Sequence variants of a minibinder against a cyanobacterial DUF1830 protein

The starting design was a helical minibinder of 65 residues that sat with its third helix against the strands and an adjoining loop of the target, a DUF1830 domain-containing protein from Cyanobacteriota. All structures and binding outcomes here were computed, not measured.

Target sequence: MNLTLNQVISEGHTRILCWYLNNTGKVQIARITNIPNWYFERTVFPGERFLFEALPEAQLEVCRSAETGAIVCERILCDRLRVEELSTAD

Starting binder: SNFYDEVRAKIAEYQRLLNNGEKLEYALKGVEYYIEMLEGSPDRNMELRLKLYNLYVELKAKIAQ

Predicted complex (target, then binder):
């Protein structure tokens, strides 16, 4: 899909605030791979957590090195990483 | 490319040093250097970046012991 960022926002949702925790003992590289012209990449050390903005339909691809040396990647829908407490007082 | 071949050879050297507990500070400085060099390049060499960062973590932990 070759949509501009503005087109993606108008067809989907506004940006949401997301939270990711690397709960492994390995370094990971996290990036957004499915949104055209959206450039996000971050190295995530073991136990590190961070906040980031994304479209709900964006996928966070998280890659690590397996024991064999092969790259293992997982994709997580950013909507599943949403910080939901922004809409509630307390 | 010839640079990536250099990095692969250095990773193997630093991994050996880590495994043997030899020259850990030297290996750490080498890993830091190549991490810095790779941060300015395309992320298409994710394998090398992951290996260097994991070496960095392990070297730091072992030196701290």
């Amino acid at each position: 899909m070759n949509l501009t960022l503005n087109q993606v926002i108008s067809e989907g949702h506004t940006r949401i605030l997301c939270w990711y925790l690397n709960n492994t003992g390995k370094v990971q590289i996290a990036r957004i791979t499915n949104i055209p012209n959206w450039y996000f990449e971050r190295t995530v050390f073991p136990g590190e957590r961070f906040l980031f903005e994304a479209l709900p339909e964006a996928q966070l691809e998280v890659c690590r090195s397996a024991e064999t040396g092969a790259i293992v990647c997982e994709r997580i829908l950013c909507d599943r990483l949403r910080v939901e407490e922004l809409s509630t007082a307390d | 490319s010839n640079f990536y071949d250099e990095v692969r050879a250095k990773i193997a050297e630093y991994q050996r040093l880590l495994n043997n507990g030899e020259k850990l500070e030297y290996a750490l400085k080498g890993v830091e250097y190549y991490i810095e060099m790779l941060e300015g390049s395309p992320d298409r060499n994710m394998e090398l970046r992951l290996k260097l960062y994991n070496l960095y973590v392990e070297l730091k932990a072992k030196i701290a012991q």

Binder M46, E47 and L50 lay on a patch that included target I29, C63 and I71. Further along the helix, binder Y53, N54 and V57 covered the region around target V27 and F45. Salt bridges joined binder D43 to target R31 and binder R49 to target E41. Each step made one replacement in the parent, meaning the best design up to that point, and only improvements were carried forward.

The first variant, Y to S at position 53, was built from the starting design and was predicted to be much the weaker binder. The tyrosine on helix 3 had rested against target V27, T43 and F45, whereas serine reached only V27. A side chain that small probably left too much of this surface uncovered.

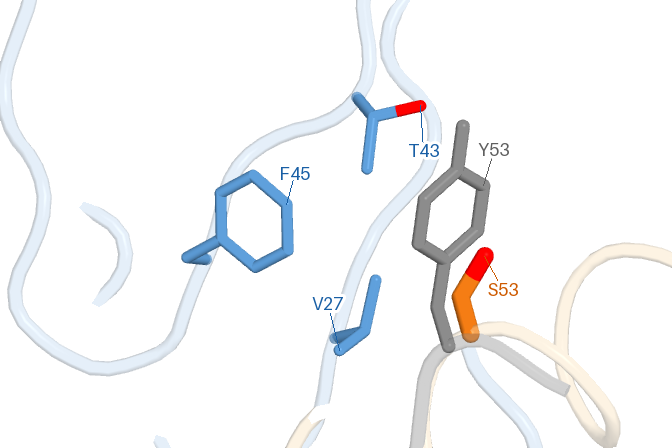
Y to S at position 53, with the old side chain in gray, the new one in orange, and target V27, T43 and F45 in blue. In every panel, a dashed line is a polar contact in that particular model; the text follows the consensus of the predictions, so the two can differ.

With N to H at position 54, the binder was predicted to underperform the parent. Asparagine had leaned on target V27 and hydrogen-bonded to its backbone, while histidine kept no stable contact. The ring presumably could not put a polar group where the compact amide had.

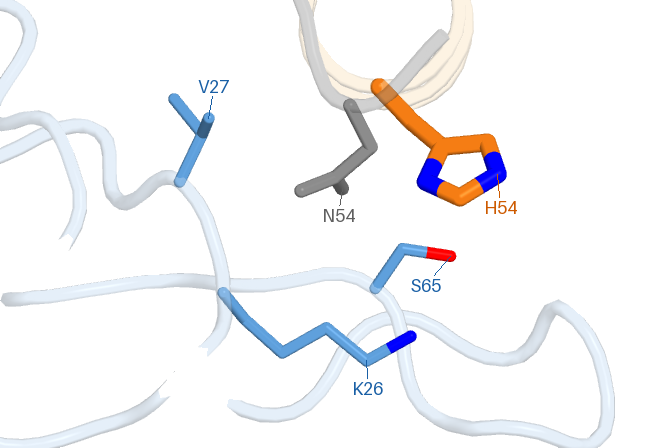
N to H at position 54, beside target K26, V27 and S65.

The variant with V to L at position 57 was set against the parent, and its computed binding was inferior. Valine had touched target F45, and leucine extended to V27 and P46 as well. The wider reach did not help, and the contacts alone did not explain why.

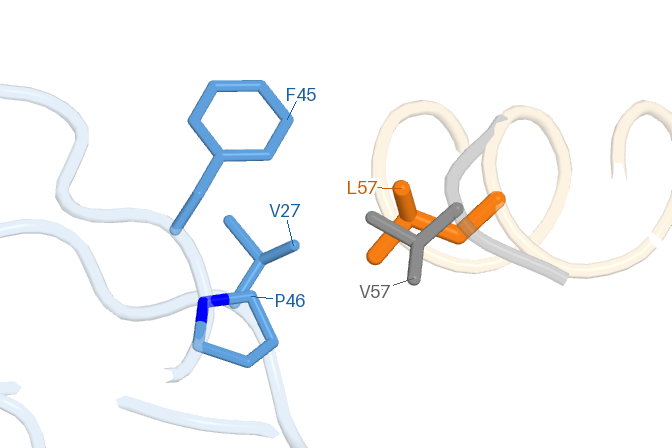
V to L at position 57, with target V27, F45 and P46.

The predicted effect of M to L at position 46 was neutral, so methionine stayed. Leucine, at the start of helix 3, preserved the packing against target I29 and C63 but gave up R31. In this parent, the remaining hydrophobic contact seemed to be enough.

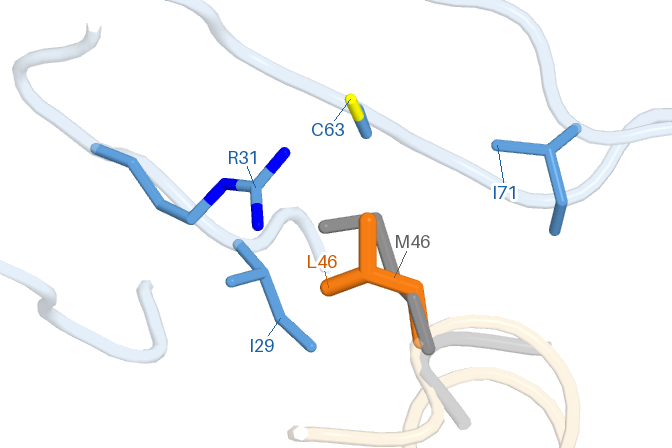
M to L at position 46, near target I29, R31, C63 and I71.

Replacing D with A at position 43 gave a far weaker binder in the prediction. This loop aspartate had formed a salt bridge with target R31, which alanine only grazed. Losing that pairing apparently outweighed any relief from removing a negative charge near target E41.

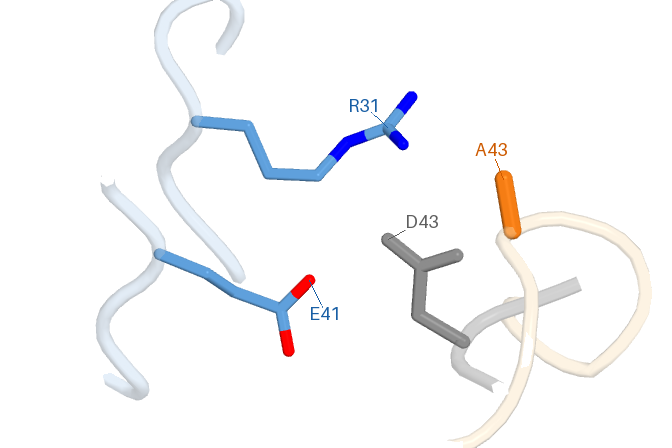
D to A at position 43, with target R31 and E41.

With M to F at position 46, the binder was expected to fall far short of the parent. Methionine had fitted against target I29, R31 and C63, but the variant could not be placed reliably on the target. A rigid ring may have been too bulky for a site that took methionine or leucine.

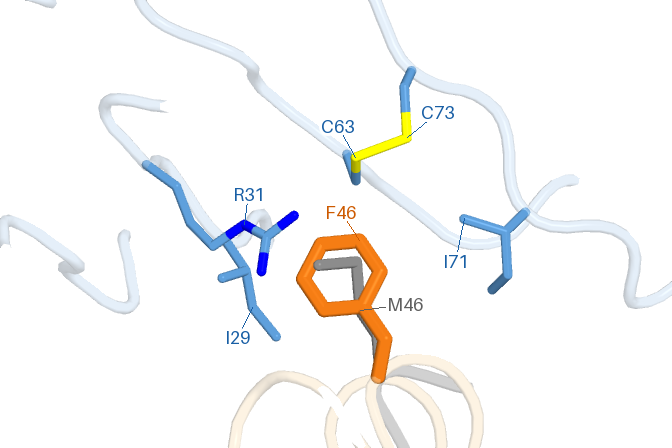
M to F at position 46, among target I29, R31, C63, I71 and C73.

When Y to Q at position 56 was compared with the parent, its modelled binding was superior, and the replacement was carried forward. Both side chains only brushed target F45 from helix 3. Elsewhere, binder E39 came near the like charge of target E41, hardly an obvious benefit, so the contacts left the gain unexplained.

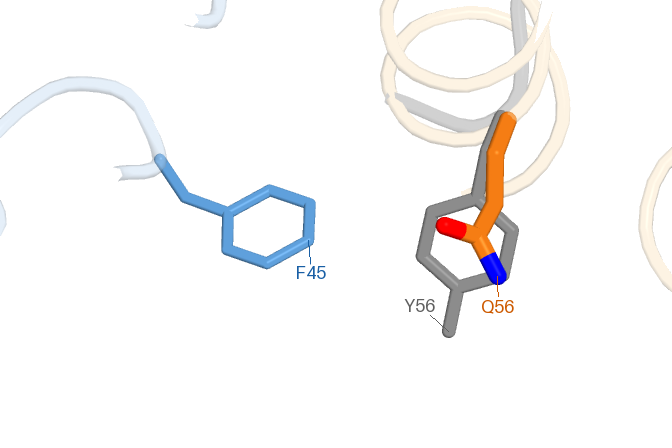
Y to Q at position 56, next to target F45.

The computed effect of L to V at position 38 was favorable, and V38 joined Q56 in the parent. Neither residue, on helix 2, held a contact with the target. However, binder V57 now reached target P46, and binder L50 picked up target I71, a contact also seen in the starting design. The smaller side chain may have let helix 3 settle differently.

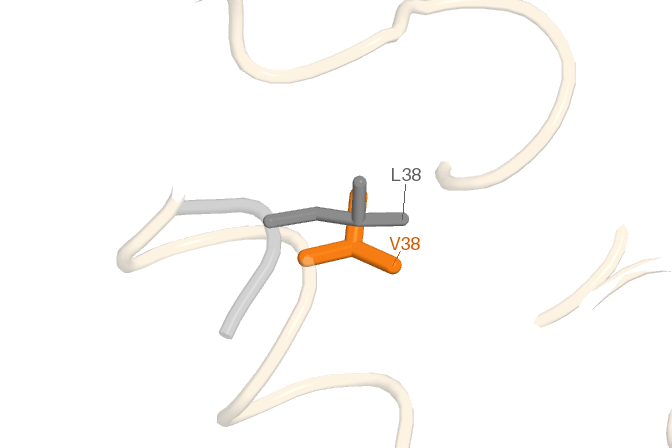
L to V at position 38, with no target residue near enough to draw.

The variant with N to W at position 54 was built from this new parent and was predicted to bind far more weakly. Asparagine had supplied a hydrogen bond to the backbone of target V27, whereas tryptophan yielded no trustworthy bound arrangement. Together with histidine, this suggested a site suited to a small amide and unsuited to rings.

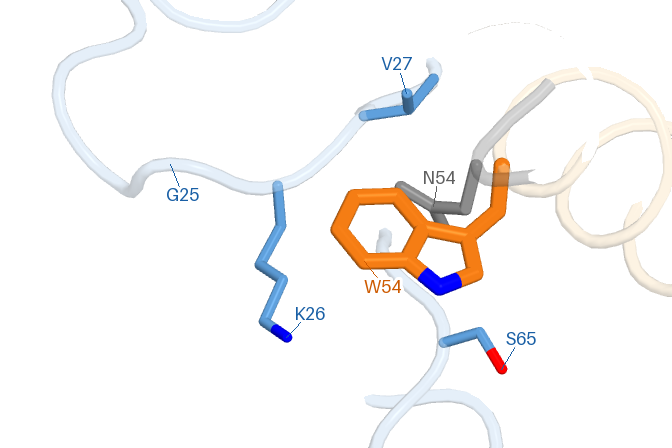
N to W at position 54, near target G25, K26, V27 and S65.

With R to M at position 49, the binder trailed the parent badly in the prediction. The arginine on helix 3 had both lain against target I29 and formed a salt bridge with target E41. Methionine had no charge to offer and scarcely met I29, so it probably served neither role.

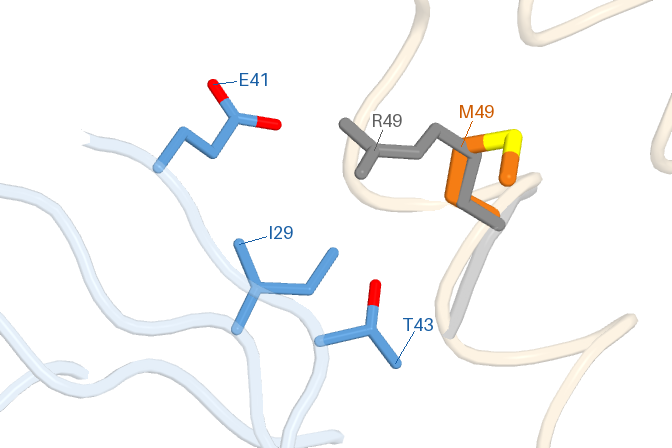
R to M at position 49, with target I29, E41 and T43.

Set against the parent, M to R at position 37 gave indistinguishable predicted binding and was not kept. Neither side chain engaged the target from this spot on helix 2, which was probably why the added charge mattered so little.

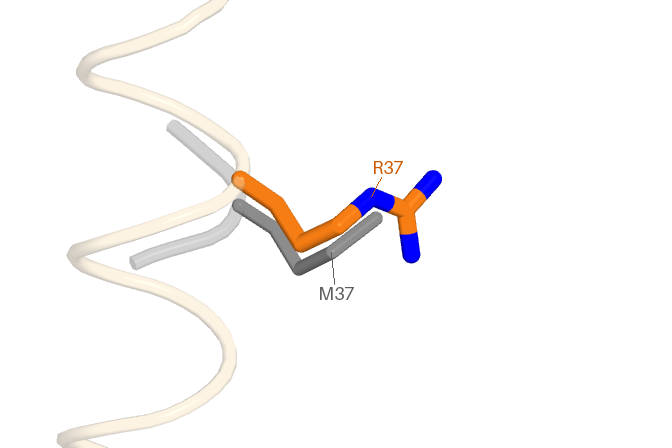
M to R at position 37, with no target residue within drawing range.

The effect of M to L at position 46, now tried alongside V38 and Q56, was computed to be detrimental. Leucine again held target I29 and C63 and lost R31, while binder L50 gained contact with C63. Its own contacts matched those of the earlier neutral step, so tolerance for leucine seemed to depend on the rest of the binder.

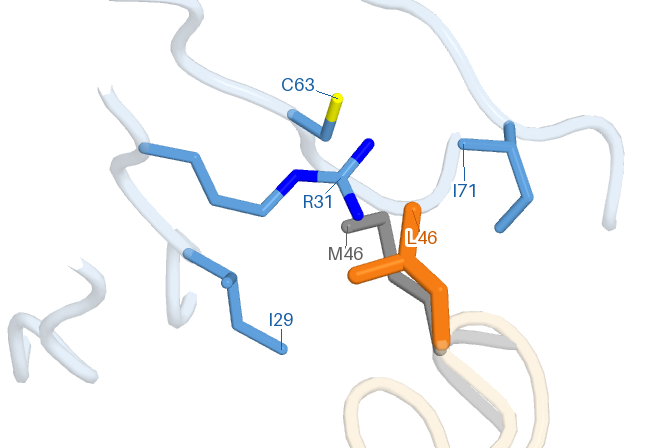
M to L at position 46, shown with target I29, R31, C63 and I71.

Building R to Y at position 49 into the parent produced a much weaker predicted binder. Tyrosine still lay on target I29, but the salt bridge with E41 was gone. Binder M46 also lost target I29 and R31, and binder L50 lost target I71, suggesting that the ring disturbed neighboring packing.

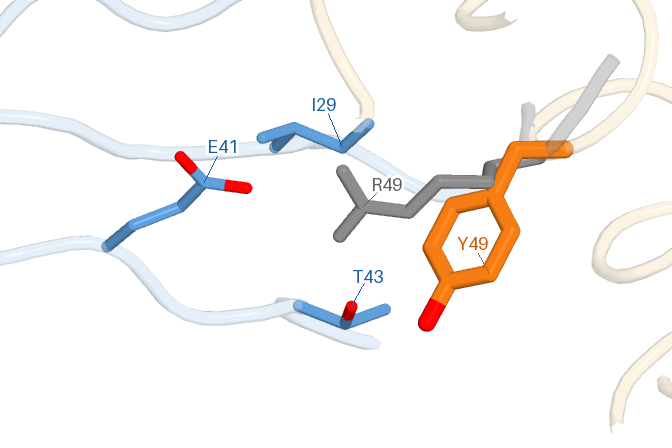
R to Y at position 49, beside target I29, E41 and T43.

With E to D at position 39, the binder was predicted to underperform the parent by a wide margin. The glutamate on helix 2 had only skimmed target T43, and aspartate made no lasting contact. So small a change hardly explained the result, though aspartate's lower helix propensity may have contributed.

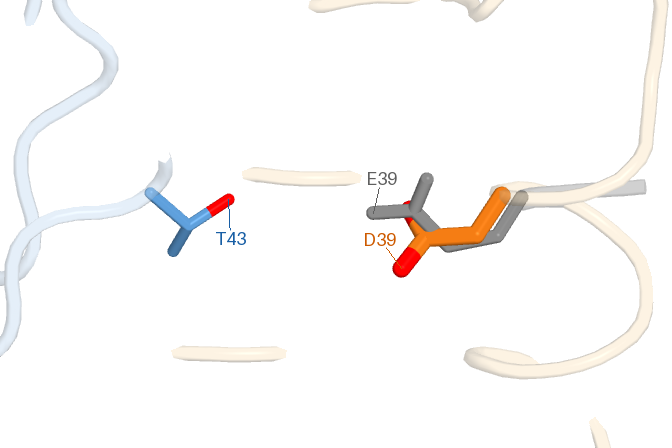
E to D at position 39, near target T43.

The variant with L to T at position 50 was compared with the parent, and its computed binding was far inferior. Leucine had occupied the middle of the interface, against target V27, Q28, I29, R64 and I71. With threonine, no dependable placement emerged. A short, polar, beta-branched residue probably could not fill that space and may also have suited the helix less well.

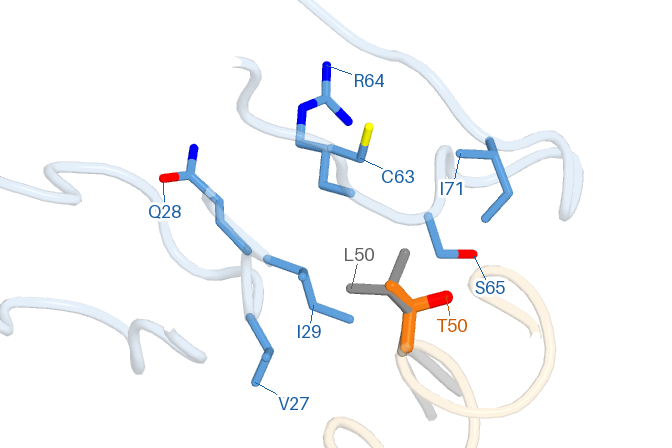
L to T at position 50, among target V27, Q28, I29, R64 and I71.

The predicted effect of R to S at position 49 was strongly detrimental. Serine made only glancing contact with target I29 and lost the salt bridge to E41. It apparently lacked both the length and the charge that this site favored.

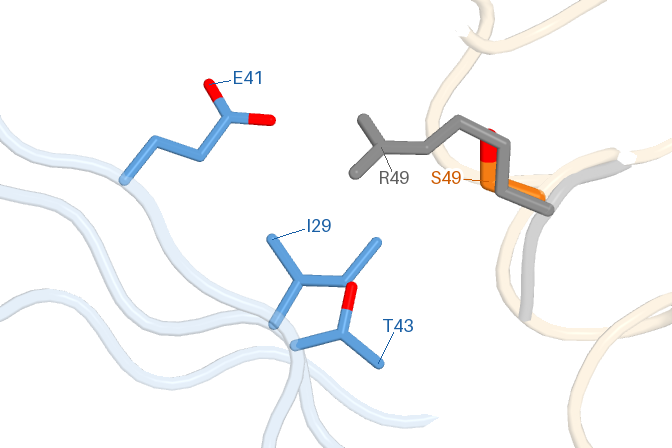
R to S at position 49, with target I29, E41 and T43.

The variant with R to L at position 49, made from the same parent, was modelled as much the weaker binder. Leucine retained the packing against target I29 but could not pair with E41, and binder V57 lost target P46. Every replacement tried here had removed the salt bridge, which pointed to the charge as the likely common cause.

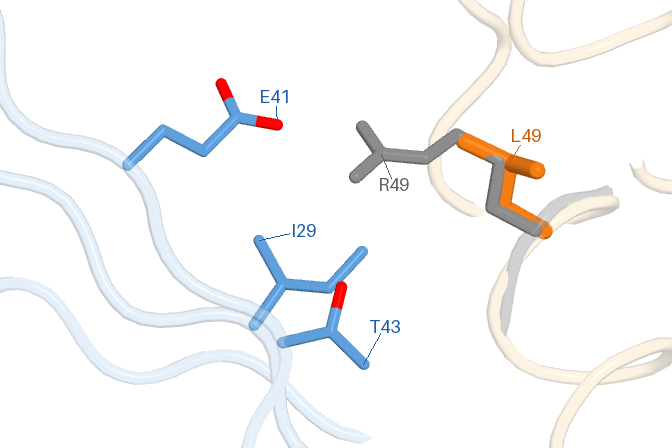
R to L at position 49, near target I29, E41 and T43.

With N to P at position 45, the binder was predicted to outbind the parent, and the proline was kept. Neither residue had a persistent contact with the target, so the interface offered no direct explanation. The position lay in the loop just before helix 3, where proline's restricted backbone may have steadied the start of the binding helix.

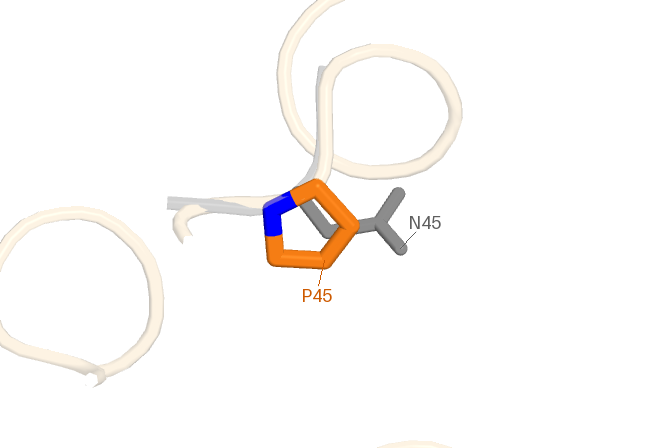
N to P at position 45, with no target residue close enough to show.

Measured only in computation against the updated parent, Y to R at position 53 gave inferior binding. Arginine reached target V27, T43 and F45 just as tyrosine had, although binder M46 lost target R31. A flexible, charged chain probably matched this largely nonpolar patch less well than an aromatic ring, while still covering more of it than serine had.

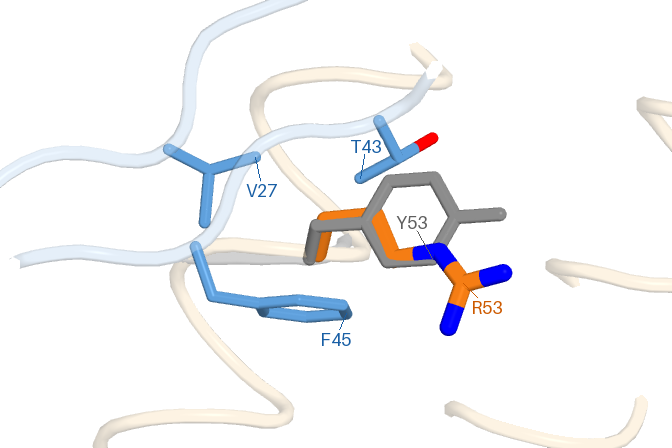
Y to R at position 53, with target V27, T43 and F45.

The best design overall carried L to V at position 38, N to P at position 45 and Y to Q at position 56. Its predicted binding was far better than that of the starting design, and its interface was modelled with confidence.

Final binder: SNFYDEVRAKIAEYQRLLNNGEKLEYALKGVEYYIEMVEGSPDRPMELRLKLYNLQVELKAKIAQ

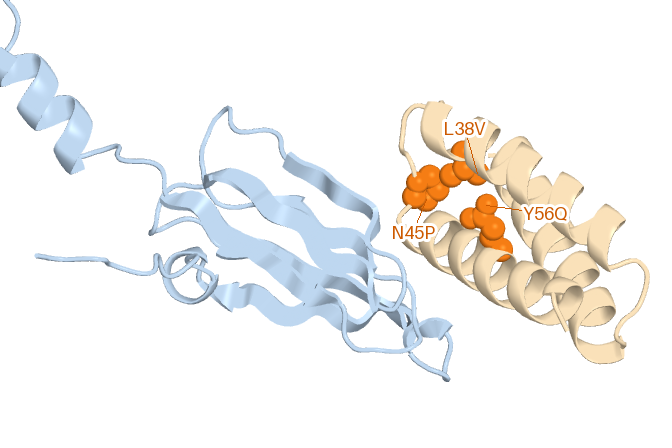
The whole final complex, with the target in pale blue, the binder in pale orange and the side chains that differ from the start as orange spheres.

Taken together, the predictions favored an interface carried by helix 3. Binder L50 provided a hydrophobic center, flexible M46 covered target I29, R31, C63 and I71, and binder E47 also leaned on I71. Further along, they favored an aromatic Y53 over target V27, T43 and F45, the small amide of N54 at the backbone of target V27, and a compact V57 against target F45 and P46. Arginine at binder position 49, paired with target E41, was strongly preferred to every uncharged residue tried. Binder D43 mattered in the starting design, although its salt bridge was not among the final contacts, where binder R44 also paired with target E41.

Around that core, the predictions favored V38, P45 and Q56 in the binder, all with little or no target contact, and glutamate over aspartate at position 39. They went against rings at positions 46 and 54, small polar residues at 50 and 53, arginine at 53, leucine at 57 and loss of the positive charge at 49.